# Editing a nanobody against a ribonuclease P protein

The starting design was a 125-residue nanobody, modelled with all three of its binding loops (CDRs) resting on the ribonuclease P protein component from a Gammaproteobacteria bacterium. Every structure and binding effect here was computed, not measured.

Target: MAFEASAIAIQKQLNQSFPLSHRLAHSYEFDAVFDNNEARISSASLLLLAKQNTRGFNRLGMIVSKKSIPGSVQRSKVKRRIRETFRKIAPEHELGWDIVVLTRPKLNAEVDLTGHLQNSFTSLAEKLR

Starting binder: QVQLQESGGGLVQAGGSLRLSCAASGRIDDIFFAGWFRQAPGKEREFVAAILWDAFFTKYVDSVKGRFTISRDNSKNTVYLEMNSLKPEDTAVYYCGAPDIDNVRMSSPEGMAYWGQGTQVTVSS

Folding the sequences together gives this model.
Amino acid sequence: MAFEASAIAIQKQLNQSFPLSHRLAHSYEFDAVFDNNEARISSASLLLLAKQNTRGFNRLGMIVSKKSIPGSVQRSKVKRRIRETFRKIAPEHELGWDIVVLTRPKLNAEVDLTGHLQNSFTSLAEKLR
Amino acid sequence: QVQLQESGGGLVQAGGSLRLSCAASGRIDDIFFAGWFRQAPGKEREFVAAILWDAFFTKYVDSVKGRFTISRDNSKNTVYLEMNSLKPEDTAVYYCGAPDIDNVRMSSPEGMAYWGQGTQVTVSS
């Protein structure tokens, strides 16, 4: 039972889509995080801001800098990497977090963006526990 | 260090238009946000508009929505405030502000680490 439940939970997390309801799309949603964030992770290439919500699941907003990543194809790849890393975070069934991820101007298509993202999200998750 | 310099203020009649500019220089690589604030005589400095430097997201105080437009020219590191349908109530010194990267607040004067000297806008009736 415990082994199957754990495997099922992991499979559910891996199979979770990134639905529209899990996205910050409107300016007022970003404004709330910018003005009222409760946790921040800052590095040379990324800034993560988090504000608690009452939805019971995490939401993601992305701001990918054109200054550091001028090509639209490259920006789409960066956004996909961010979504993939975010999607691996376990949903909060009682409370969740609105998370804004910003690429800073010095990102410049870093060699190990996936590693930078994993480190930043891990650090954020530890602050939010 | 970041330096901000406003320009474009002046005297205009009600219903008129002005365009303010905020030029940024210095260590601007850490600036991803710029905002316009204003201070009328005898009042506190208040938020007017803000923009992320990639121009994806803008915010306005309700009293200027539909009349003011904030924009950015990435090639010039300059943020603009186009002010249309000006009213006497818009009379103020207008300031450009920017936060430090470690203290991100869009609409709070207390969150700004850098300010320009201000530019006077006077709207006569």

Numbering runs sequentially along each chain, with no antibody scheme. In the binder's CDR1, Asp29 and Asp30 formed salt bridges with target Lys67 and Arg104. CDR2 lay against a patch including target Phe30, Phe34 and Ile63, with binder Lys59 paired to target Asp35. CDR3 spanned the site, touching target Phe34 and Asp35 on a helix and Arg40 and Leu49 on the strands. Each round edited the best design so far, called the parent.

## Round 1: p.Phe57Asn

Binder Phe57, in CDR2, rested against target Ser27, Phe30 and Ile63. When it came to p.Phe57Asn, predicted binding stayed about where it was, and the edit was not kept. The smaller, polar asparagine made no lasting target contact, suggesting that the ring contributed less than its snug position implied.

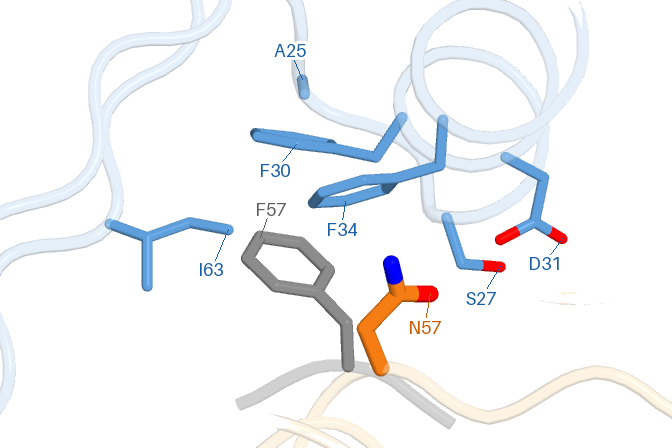
The p.Phe57Asn edit, with the old side chain gray, the new one orange, and target residues including Ser27, Phe30 and Ile63 blue. These views use one predicted model apiece and draw its polar contacts as dashes; the text follows the consensus of the predictions, so the two can differ.

## Round 2: p.Ser107Arg

Binder Ser107, in CDR3, hydrogen-bonded to target Asp35 through both backbone and side chain. In the p.Ser107Arg mutant, modelled binding was preserved, and the parent stayed. Arginine lay against target Asp35 and formed a salt bridge, apparently an even trade for serine's hydrogen bonds.

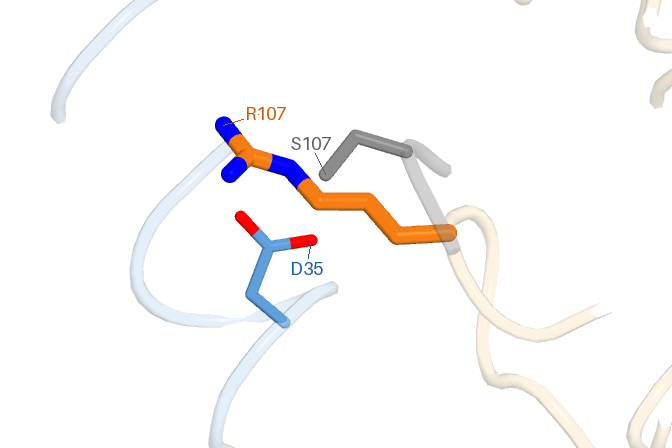
The p.Ser107Arg edit beside target Asp35.

## Round 3: p.Arg105Gln

Binder Arg105, in CDR3, leaned on target Asp35 but also sat near another positive charge, target Arg40. I'd call p.Arg105Gln neutral for predicted binding, and it was not carried forward.

Glutamine removed the like-charge pairing but only grazed target Phe34 and Asn37. Binder Asp102 gained bonds to target Ser42 and Arg104, and binder Asp29 met target Pro105. Meanwhile, binder Phe32 left target Leu47, and binder Ser107 lost its backbone bond to target Asp35. Gains and losses may have cancelled.

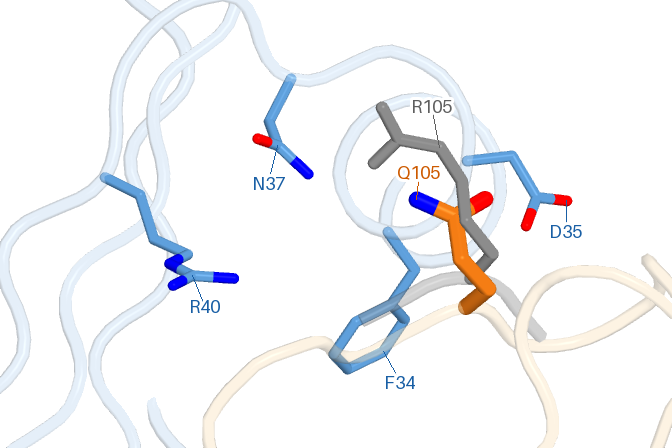
The p.Arg105Gln edit with target Phe34, Asp35, Asn37 and Arg40.

## Round 4: p.Ser107Ile

This edit replaced binder Ser107, hydrogen-bonded to target Asp35, with a branched hydrophobic residue. As a result of p.Ser107Ile, computed affinity was neither gained nor lost, so the parent remained.

Isoleucine kept the backbone bond and nestled against target Asp35, suggesting that serine's hydroxyl was dispensable. Binder Lys59 switched its salt bridge from target Asp35 to Asp31, while binder Asp29 and Phe56 picked up target Arg104 and Lys66, respectively.

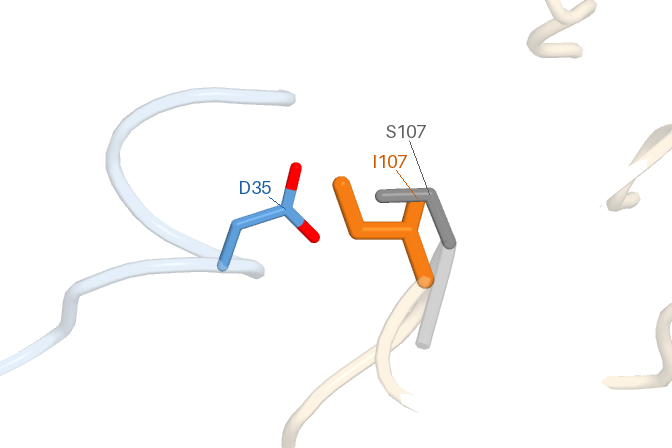
The p.Ser107Ile edit beside target Asp35.

## Round 5: p.Arg105Leu

Binder Arg105, against target Asp35 and near target Arg40, now became leucine. Once p.Arg105Leu was made, the predicted interaction was undermined, and the edit was dropped. The variant could not be placed reliably, so contacts offered no explanation. Since glutamine had been tolerated, losing hydrogen-bond donors may have mattered more than losing the charge.

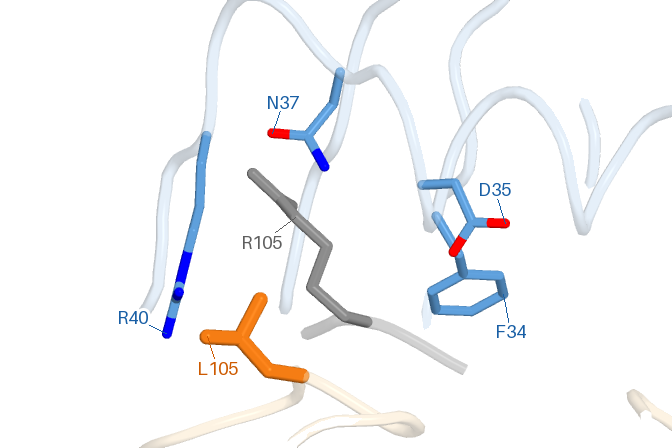
The p.Arg105Leu edit with target Phe34, Asp35, Asn37 and Arg40.

## Round 6: p.Asn103Gly

Binder Asn103, in CDR3, only brushed target Arg40. With p.Asn103Gly, predicted binding stayed level, and the parent was retained. Glycine had no persistent target contact, so the side chain it replaced had probably been doing little at the interface.

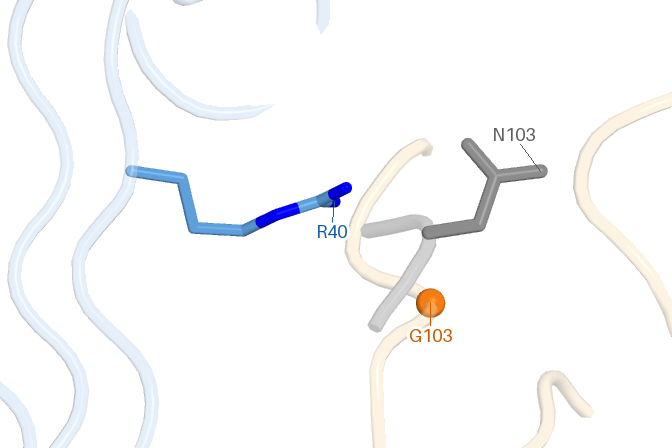
The p.Asn103Gly edit near target Arg40.

## Round 7: p.Asp29Phe

Binder Asp29, in CDR1, formed a salt bridge with target Lys67. The p.Asp29Phe mutant preserved modelled binding but was not adopted. Phenylalanine found no regular partner on the target. The lost bridge was seemingly worth little, as often happens when water competes for surface charges.

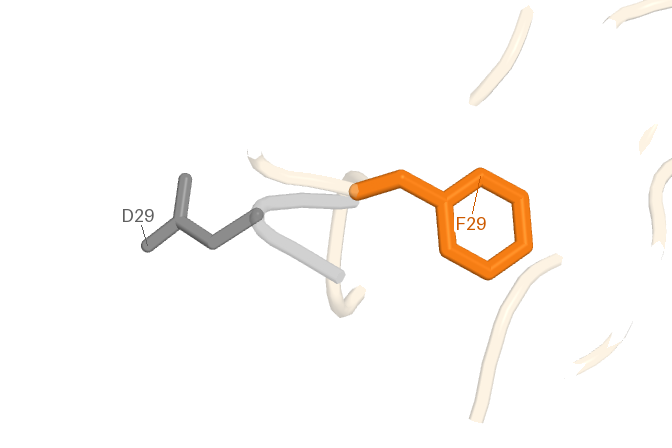
The p.Asp29Phe edit, with the old binder laid onto the new pose and no target residue close enough to draw.

## Round 8: p.Lys59Tyr

Binder Lys59, in CDR2, lay along target Asp31 and made a salt bridge with target Asp35. I'd call p.Lys59Tyr a loser for predicted binding, and lysine stayed. No dependable pose emerged, but a plausible reason is that neutral tyrosine could not complement this acidic stretch of helix as a positive charge could.

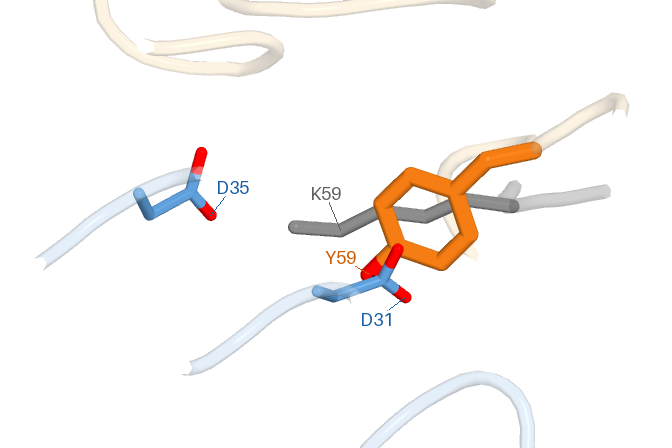
The p.Lys59Tyr edit with target Asp31 and Asp35.

## Round 9: p.Asp54Tyr

Binder Asp54, in CDR2, touched target Ser65 without forming a salt bridge. As a result of p.Asp54Tyr, predicted affinity was gained, and this variant became the parent.

Tyrosine settled against target Lys67 and Pro105. A lysine's hydrocarbon stem and a proline ring both offer good surfaces for an aromatic side chain, which likely helped. Binder Asp102 also gained a hydrogen bond to target Ser42 and a salt bridge with target Arg104.

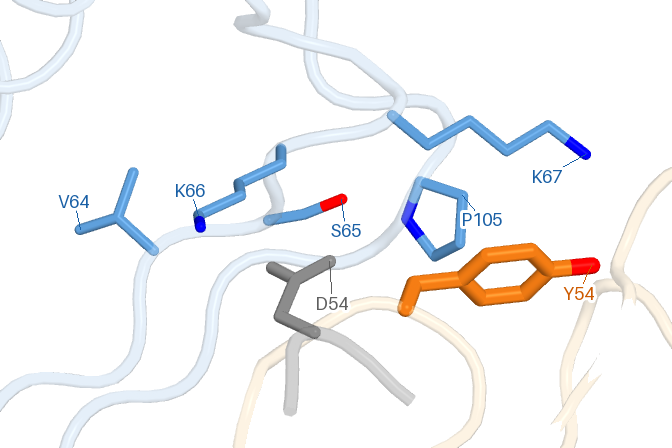
The p.Asp54Tyr edit among target residues including Ser65, Lys67 and Pro105.

## Round 10: p.Met106Ile

Binder Met106, in CDR3, pressed on target Phe34 and made a backbone hydrogen bond to target Asp35. Once p.Met106Ile was made, the modelled interaction was much as in the parent, which was kept.

Isoleucine maintained both contacts, suggesting that another hydrophobic shape could serve. Elsewhere, binder Phe33 reached target Phe34 and CDR3 gained hydrogen bonds to target Asn37, while binder Asp29, Phe57 and Asp102 lost their respective links to target Lys67, Ser27 and Ser42.

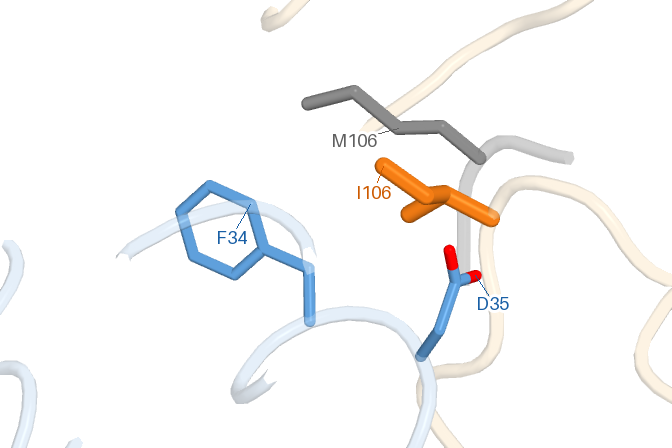
The p.Met106Ile edit with target Phe34 and Asp35.

## Round 11: p.Phe57His

In this parent, binder Phe57 contacted target Ser27, Phe30, Asp31 and Phe34. When it came to p.Phe57His, predicted binding got better, and the edit joined p.Asp54Tyr in the parent.

Histidine stayed against target Ser27 and Phe34 and added a hydrogen bond to target Asp31. It probably suited this partly acidic patch by combining a flat ring with polarity, whereas phenylalanine and asparagine each offered only one of those.

Binder Asp29 and Asp30 also gained bonds to target Arg104, and binder Phe33 met target Phe34. In exchange, binder Asp29 and Asp102 lost their salt bridges, and binder Val104 left target Phe34.

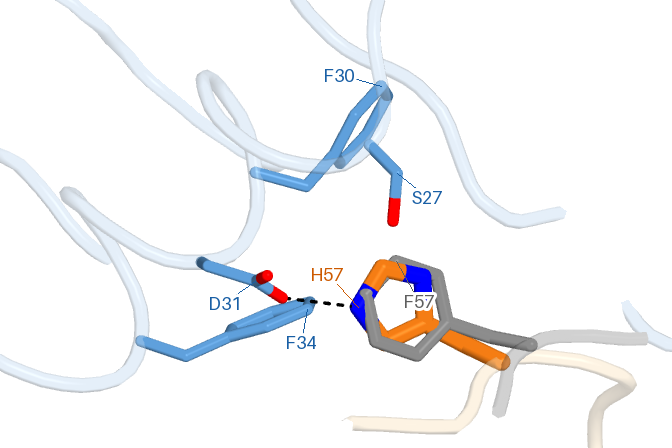
The p.Phe57His edit with target Ser27, Phe30, Asp31 and Phe34.

## Round 12: p.Met106Ile

Binder Met106 now touched target Asp31, Phe34 and Asp35, keeping its backbone bond to the last. The p.Met106Ile mutant of this parent preserved predicted binding, and methionine stayed. Isoleucine held only the contact with target Phe34 and the backbone bond, hinting that these were the position's essentials.

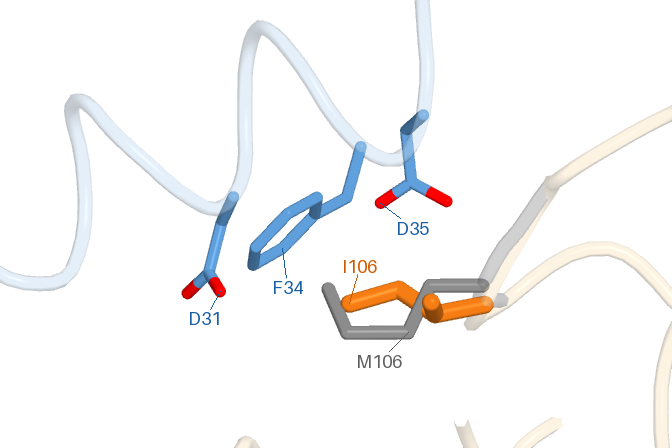
The p.Met106Ile edit with target Asp31, Phe34 and Asp35.

## Round 13: p.Arg105Glu

Binder Arg105, still near target Arg40, now hydrogen-bonded to the backbone of target Asp35 and Asn37 and to the latter's side chain. I'd call the charge reversal p.Arg105Glu a heavy loser for predicted binding, and it was discarded.

Glutamate merely skimmed target Phe34 and Asp35. Binder Asp30, Phe33 and Val104 also lost their links to target Arg104, Phe34 and Asn37, respectively. Glutamate's side chain cannot donate hydrogen bonds and was probably repelled by target Asp35, outweighing any attraction to target Arg40.

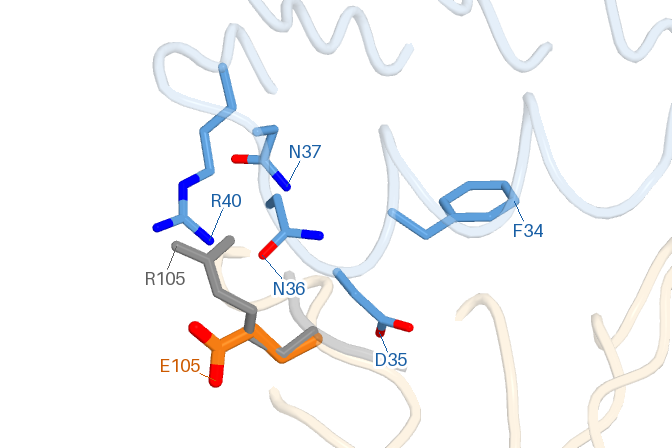
The p.Arg105Glu edit among target residues including Asp35, Asn37 and Arg40.

## Round 14: p.Met106Asp

Binder Met106, lying among target Asp31, Phe34 and Asp35, was changed to aspartate. As a result of p.Met106Asp, a great deal of predicted affinity was lost, and the parent stood. The variant's placement was too uncertain to read contacts from. Most likely, the edit removed hydrophobic cover from target Phe34 while putting a negative charge beside the target's aspartates.

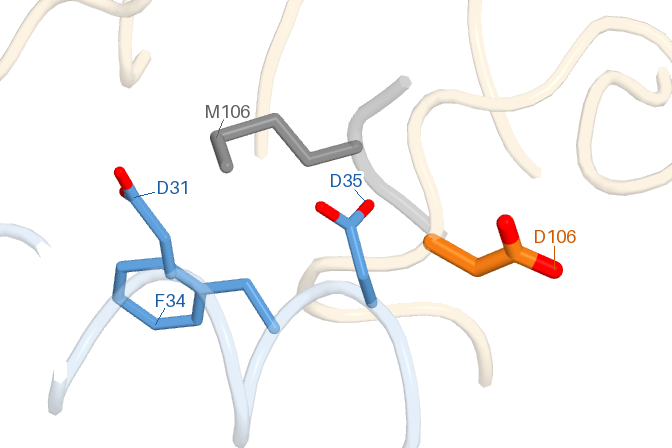
The p.Met106Asp variant laid onto the parent's pose, with target Asp31, Phe34 and Asp35.

## Round 15: p.Asp102Gly

Binder Asp102, in CDR3, held target Arg40 through a backbone hydrogen bond. Once p.Asp102Gly was made, the computed interaction was preserved, leaving the parent unchanged. Glycine made the same bond, so the acidic side chain appeared unnecessary in this parent.

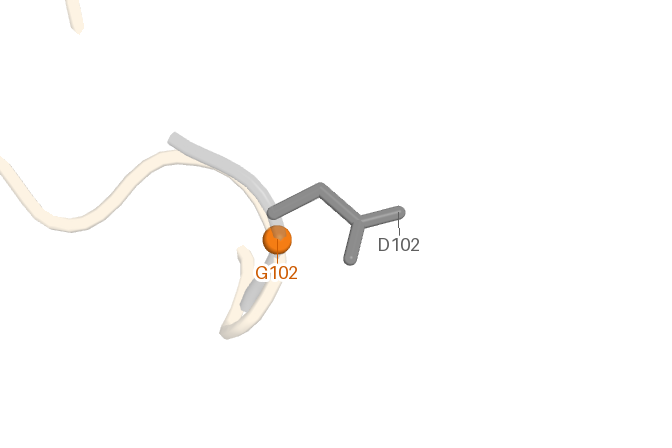
The p.Asp102Gly edit, with no target residue close enough to draw.

## Round 16: p.Asp102Tyr

Next, bulky tyrosine replaced binder Asp102, the backbone partner of target Arg40. With p.Asp102Tyr, predicted binding stayed about where it was, and the edit was set aside. The backbone bond survived again, suggesting that the main chain did the work here regardless of side-chain size.

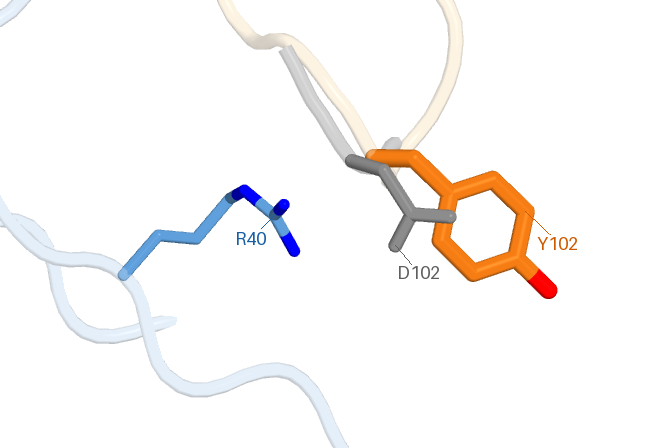
The p.Asp102Tyr edit beside target Arg40.

## Round 17: p.Ala55Met

Binder Ala55, in CDR2, made only glancing contact with target Ile63. In the p.Ala55Met mutant, modelled binding was diminished, so alanine stayed. Methionine spread across target Ile63, Val64 and Ser65, and that extra contact does not explain the decline. Fitting in the longer side chain may have introduced strain.

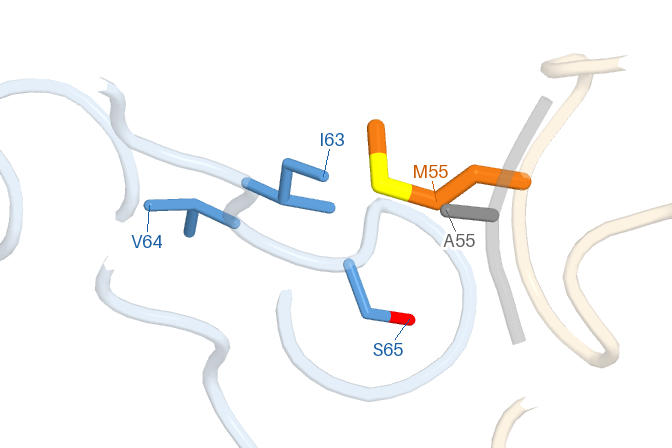
The p.Ala55Met edit with target Ile63, Val64 and Ser65.

## Round 18: p.Phe32Ile

Binder Phe32, in CDR1, sat against target Leu47 and Arg104. I'd call p.Phe32Ile a winner for predicted binding, and it was kept.

Isoleucine retained only the contact with target Leu47, and binder Lys59 stopped leaning on target Asp31. The contacts alone do not account for the gain, though a compact, branched side chain may have fitted the target's leucine more comfortably.

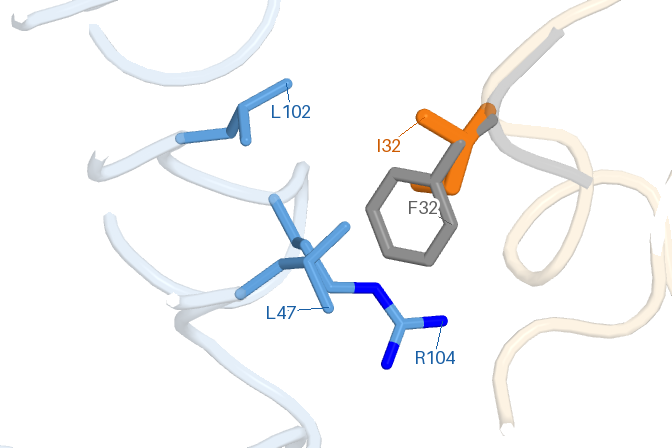
The p.Phe32Ile edit with target Leu47, Leu102 and Arg104.

## The resulting design

The best design overall carried p.Phe32Ile/p.Asp54Tyr/p.Phe57His. It was predicted to bind far better than the starting nanobody, and its interface was modelled with confidence.

Final binder: QVQLQESGGGLVQAGGSLRLSCAASGRIDDIIFAGWFRQAPGKEREFVAAILWYAFHTKYVDSVKGRFTISRDNSKNTVYLEMNSLKPEDTAVYYCGAPDIDNVRMSSPEGMAYWGQGTQVTVSS

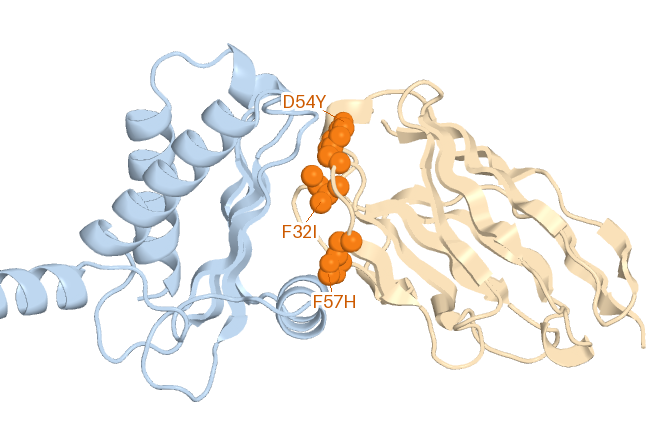
The whole final complex, with the target pale blue, the binder pale orange and the side chains that differ from the start as orange spheres.

## What this target wants

The predictions favor a binder that matches the mixed acidic and aromatic helix face of target Asp31, Phe34 and Asp35. On the binder, that means a hydrogen-bonding ring such as histidine at 57, a positive lysine at 59, and hydrophobic methionine or isoleucine at 106. Binder position 105 appears to need a hydrogen-bond donor, with arginine or glutamine serving.

Beyond the helix, they favor tyrosine at binder position 54, against target Lys67 and Pro105, and isoleucine at binder position 32, against target Leu47. Binder positions 29, 102, 103 and 107 tolerated the replacements tried. Binder Asp30, Phe33, Leu52, Ile101 and Val104 also lined the final interface, but their preferences went untested.

For the binder, the predictions argue most strongly against acidic side chains at 105 and 106, and also against leucine at 105, tyrosine at 59 and methionine at 55. Extra contact alone was a poor guide to predicted binding, which seemed to depend more on matching each side chain's charge, polarity and size to its patch of target.